# Side-chain substitutions in a nanobody against glutaredoxin-2

The target was mitochondrial glutaredoxin-2 from a mollusc: MRSKLKLVAKKVVIYSKPGCPYCTMAKGIFTKFYLGKGDLDDEDYEVIELTKLPNGSQVQAELAKMTHARTVPRVFINGKCVGGGSETEQLHKTKQLGQMLKSK

The starting binder was a 119-residue nanobody: EVQLVESGGGLVQPGGSLTLSCAASGFTFSDYALAWYRQAPGKKRELVAGISIIGGTNYMDSVKGRFTISRDNAKNSVYLQMNSLRAEDTAVYYCATTLFYEGEYSDVWGQGTLVTVSS

The site on the target included a loop running from His68 to Thr71, the stretch from Gly79 to Val82, and a helix carrying Glu87, Gln90 and Leu91, along with Arg2, Leu7, Val8 and Met66. Numbering is sequential along each chain, with no antibody scheme applied. All structures and binding effects here were computed, and it would take experiments to confirm them.

Step 1. The Gly50Phe variant, altered in CDR2, was predicted to bind worse than the start. Neither could be placed reliably on the target, so no contacts explained the difference. The start remained the working design.

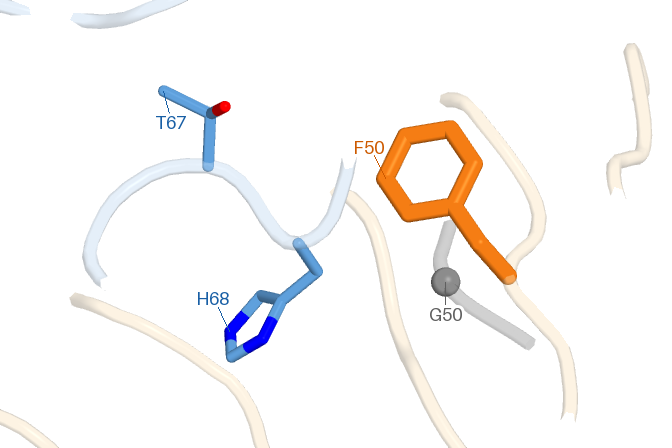
Gly50Phe near target Thr67 and His68, with the old residue in gray, the new one in orange and the target's residues in blue. Each close-up shows one of several predicted models, with close polar atoms joined by dashes; some don't hold up in repeat predictions, and the text doesn't count them.

Step 2. When introduced into CDR2, Ile54His impaired predicted binding. A hydrophobic side chain gave way to a more polar ring, but with the binding geometry uncertain before and after, the cause stayed unclear. Ile54 was retained.

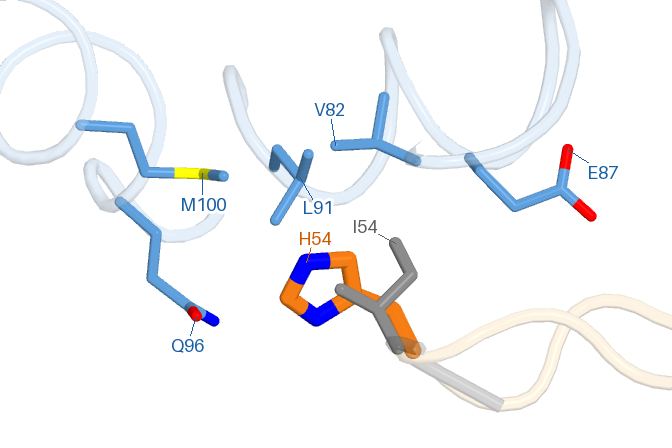
Ile54His with target Val82, Glu87 and Leu91.

Step 3. The Asn58Asp substitution in CDR2 greatly boosted predicted affinity. The nanobody now had a well-defined position, with Asp58 resting against target Ala69, hydrogen-bonding to the backbone of target Arg70 and forming a salt bridge with its side chain. Asparagine and aspartate are nearly the same size, so the new negative charge probably made the difference. This became the working design.

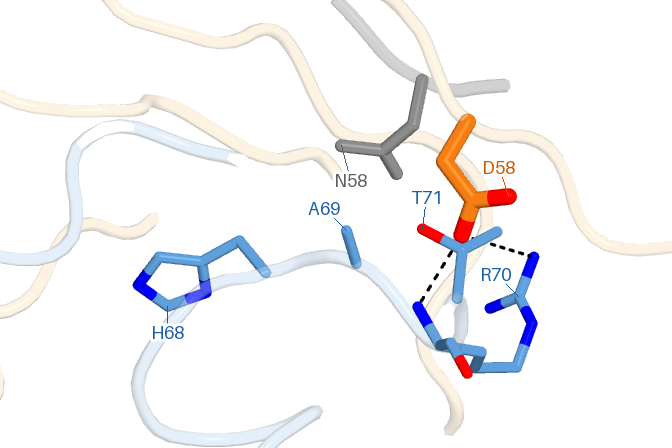
Asn58Asp beside the target loop from His68 to Thr71.

Step 4. The Tyr105Asn variant was expected to bind far worse. In CDR3, Tyr105 had lain against target Leu7, Val8, Met66 and Gly79 and hydrogen-bonded to the Gly79 backbone. A small polar amide presumably could not cover this largely hydrophobic patch, and no dependable complex emerged. Tyrosine stayed.

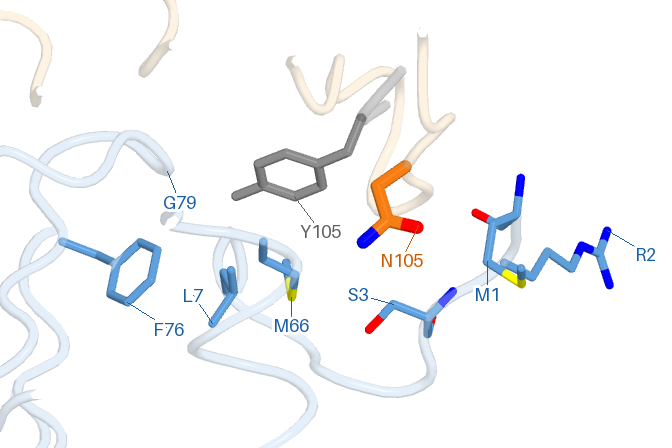
Tyr105Asn with target Leu7, Met66 and Gly79.

Step 5. Introduced into the working design, Ile54Leu improved modelled binding by a wide margin. Isoleucine had touched Glu87 and Gln90 on the target helix, and leucine kept both while also reaching target Leu91. Branching farther from the backbone apparently gave a better hydrophobic fit. Leu54 was carried forward.

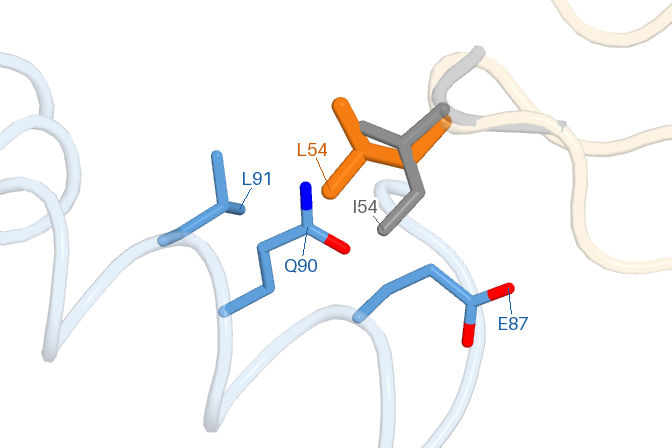
Ile54Leu with target Glu87, Gln90 and Leu91.

Step 6. The Thr98Val substitution in CDR3 severely compromised predicted affinity and was dropped. Threonine had hydrogen-bonded to target His68 through both backbone and side chain. Valine, similar in shape but lacking the hydroxyl, leaned on target Met66 instead, and binder Tyr37 also lost its packing against His68. Hydrophobic contact seemed a poor replacement for those polar bonds.

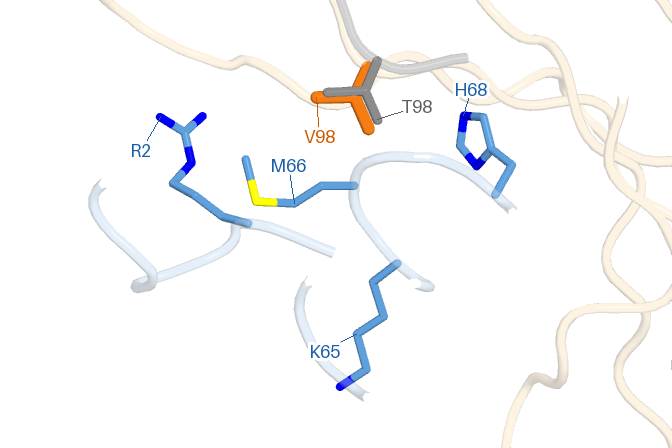
Thr98Val with target Lys65, Met66 and His68.

Step 7. With Leu54Lys, the nanobody was predicted to bind far worse. Leucine's fit against target Glu87, Gln90 and Leu91 gave way to an uncertain placement of the whole binder. Although lysine might in principle pair with that glutamate, this spot appeared to prefer hydrophobic packing, and leucine was kept.

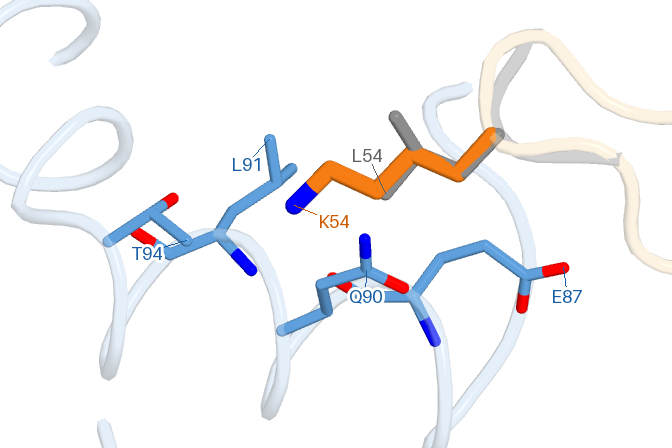
Leu54Lys laid onto the earlier design's pose, near target Glu87, Gln90 and Leu91.

Step 8. In this binder, Asp58Gln weakened computed binding. Glutamine preserved the contact with target Ala69 and the bond to the Arg70 backbone, and added packing and a hydrogen bond with target Thr71. However, the salt bridge disappeared, as did the contact between binder Phe100 and target Val8. The losses apparently outweighed the gains, so Asp58 stayed.

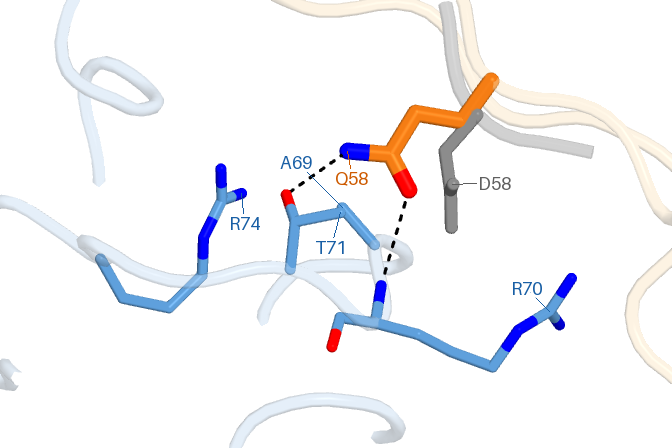
Asp58Gln with target Ala69, Arg70 and Thr71.

Step 9. The Asp58Met substitution sharply reduced predicted affinity and was set aside. Methionine offered neither aspartate's charge nor its hydrogen-bonding oxygens to target Arg70, which may be why the variant had no convincing position on the target.

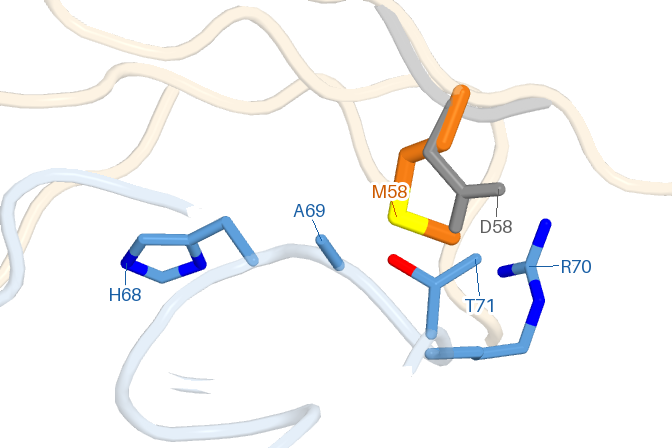
Asp58Met superimposed on the earlier design's pose, beside target His68 to Thr71.

Step 10. The Asp31Trp variant, altered in CDR1, was expected to bind worse. Aspartate had formed a salt bridge with target Lys80, whereas tryptophan only grazed that lysine. The large ring seemed to return little for the lost charge pair, and Asp31 remained.

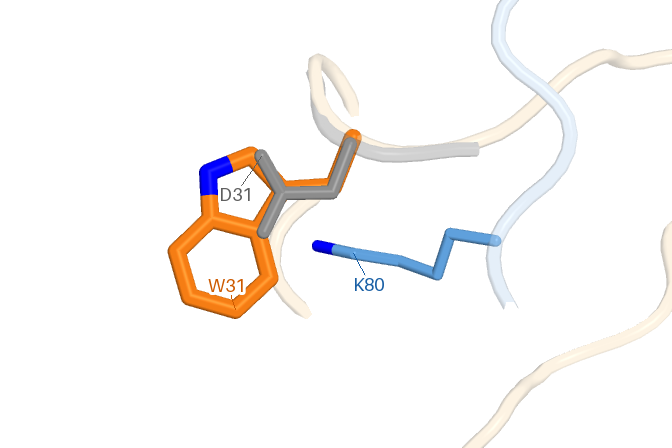
Asp31Trp beside target Lys80.

Step 11. When placed in CDR1, Ala35Leu badly impaired modelled binding. Alanine had sat directly against target His68, and with leucine the complex could no longer be modelled with confidence. There was probably too little room for the larger side chain, so alanine stayed.

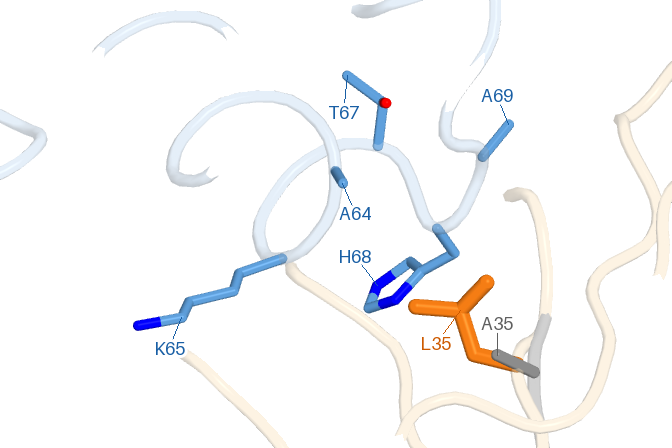
Ala35Leu laid onto the earlier design's pose, near target Thr67, His68 and Ala69.

Step 12. The Asp31Leu substitution cost a great deal of predicted affinity and was discarded. It removed the charge that had paired with target Lys80 and left the binder's orientation unresolved. Like tryptophan, leucine pointed to the value of an acid here, though the contacts did not explain why its penalty was larger.

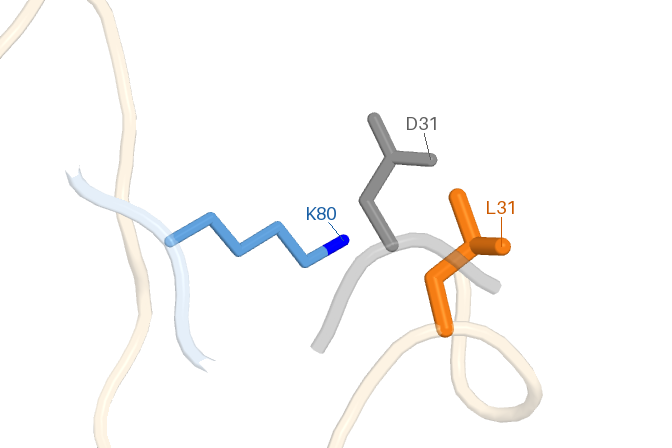
Asp31Leu beside target Lys80.

Step 13. With Tyr32Asp in CDR1, the nanobody was predicted to bind worse. Tyrosine had only brushed target Lys80, and the new aspartate formed a salt bridge with it. But binder Asp31 exchanged its own bridge to that lysine for a backbone hydrogen bond, and binder Ile53 lost contact with target Val82. The charge pair had seemingly just moved, at a cost in packing. Tyr32 was retained.

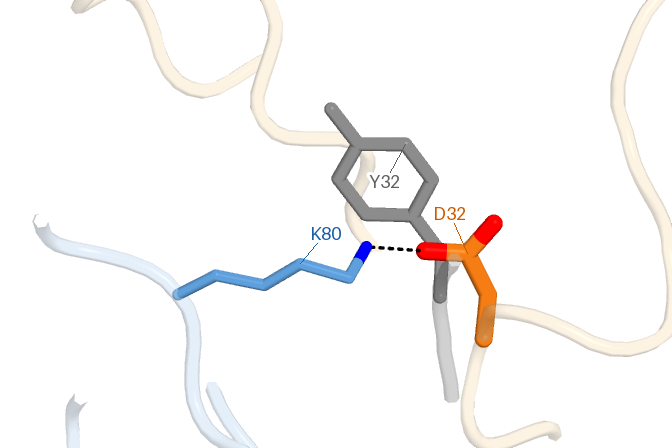
Tyr32Asp beside target Lys80.

Step 14. Introducing Tyr105Arg strongly impaired computed binding. Tyrosine had contacted target Leu7, Met66 and Gly79, with a hydrogen bond to the Gly79 backbone, while the arginine variant found no reliable placement. A flexible, charged side chain was likely a poor match for this nonpolar surface, and it was not kept.

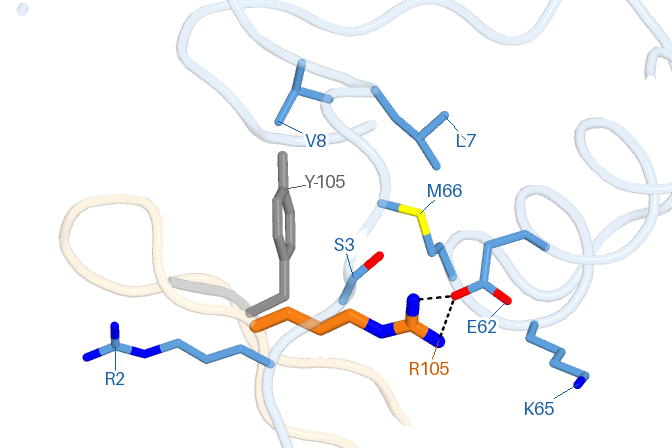
Tyr105Arg with target Arg2, Leu7, Val8 and Met66.

Step 15. The Phe100Leu substitution in CDR3 boosted predicted affinity. Leucine touched the same target residues as phenylalanine, namely Val8, Gly79 and Lys80, while binder Tyr105 picked up a contact with target Val8. The smaller side chain may have let the loop settle more snugly, although that contact had also appeared in an earlier design with Phe100. Leu100 joined the working design.

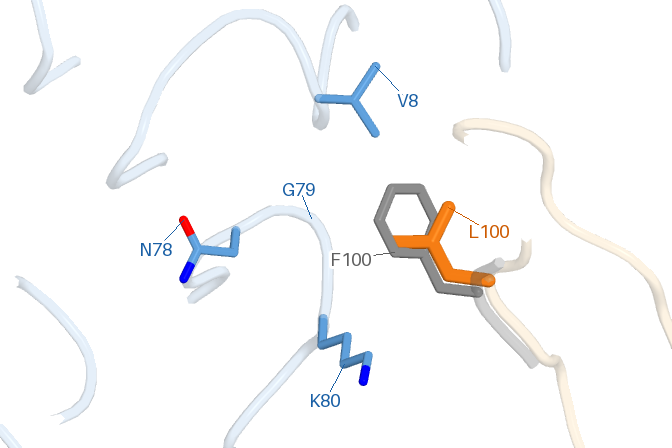
Phe100Leu with target Val8, Asn78, Gly79 and Lys80.

Step 16. The Asp58Leu variant was expected to bind far worse. Leucine roughly resembles aspartate in shape, but its side chain could supply neither the salt bridge nor the hydrogen bond to target Arg70. As with methionine, no clear binding arrangement emerged, suggesting that packing on target Ala69 could not be enough. Asp58 stayed.

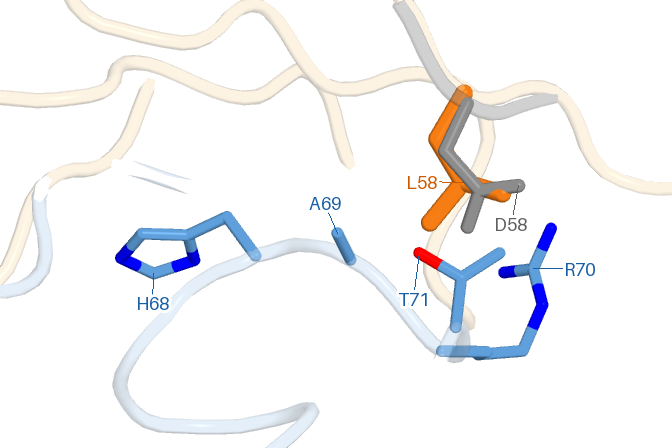
Asp58Leu superimposed on the earlier design's pose, beside target His68 to Thr71.

Step 17. When introduced into CDR2, Gly56His left predicted binding about the same. Glycine had made only glancing contact with target Glu87, whereas histidine lay against both Ser86 and Glu87 of the target. The added contact brought no clear benefit, perhaps because it was offset by the loss of glycine's flexibility. The working design kept Gly56.

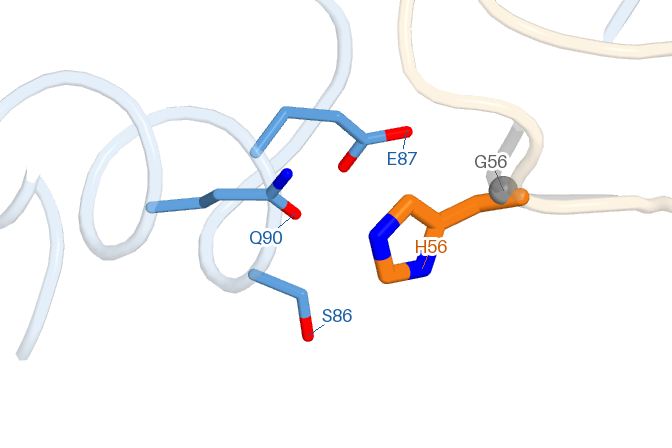
Gly56His with target Ser86, Glu87 and Gln90.

Step 18. The Tyr105Trp substitution severely compromised modelled affinity and was dropped. Tyrosine had covered target Leu7, Val8, Met66 and Gly79 and bonded to the Gly79 backbone, but with tryptophan the binder could not be positioned reliably. Being aromatic was apparently insufficient, and the larger ring, the missing hydroxyl or both may have been responsible.

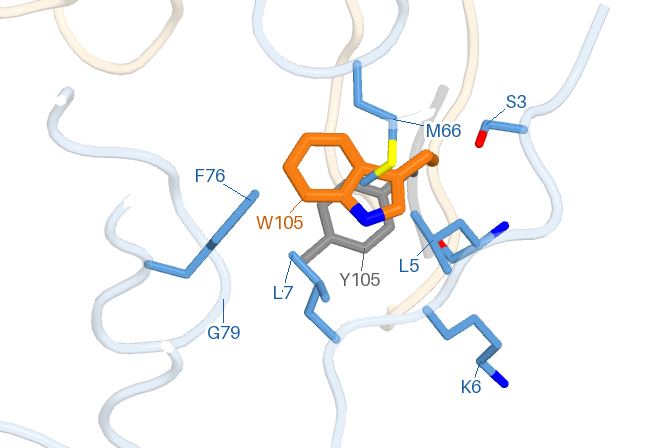
Tyr105Trp with target Leu7, Met66, Phe76 and Gly79.

The best design combined Asn58Asp, Ile54Leu and Phe100Leu, and was predicted to bind far better than the start: EVQLVESGGGLVQPGGSLTLSCAASGFTFSDYALAWYRQAPGKKRELVAGISILGGTDYMDSVKGRFTISRDNAKNSVYLQMNSLRAEDTAVYYCATTLLYEGEYSDVWGQGTLVTVSS

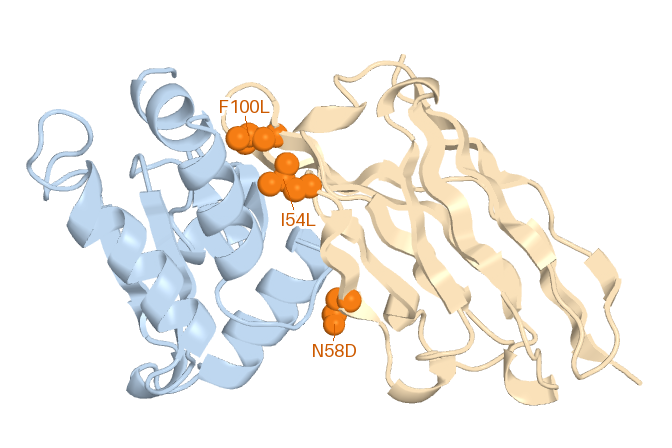
The final complex, with the target in pale blue, the binder in pale orange and the side chains changed by Asn58Asp, Ile54Leu and Phe100Leu as orange spheres.

The predictions favored a binder that met this target's basic residues with acids: Asp58 for target Arg70 and Asp31 for target Lys80. They favored leucine at binder position 54, against the helix bearing target Leu91, and at 100, against target Val8, Gly79 and Lys80. At binder position 105, tyrosine supplied both hydrophobic packing and a bond to the target backbone, and no replacement tried came close. Around target His68, the preference was for a small alanine at binder position 35 and a hydrogen-bonding threonine at 98. Other contacts, including binder Asp107 with target Arg2 and binder Ser52 with target Glu87, appeared in the final model but were never tested by substitution.

The predictions argued against hydrophobic replacements for the binder's acids at 31 and 58, lysine at 54, extra bulk at 35, losing the hydroxyl at 98, and a second acid at 32 competing for the same lysine. New contacts did not improve predicted binding when they came at the expense of an existing salt bridge or hydrogen bond.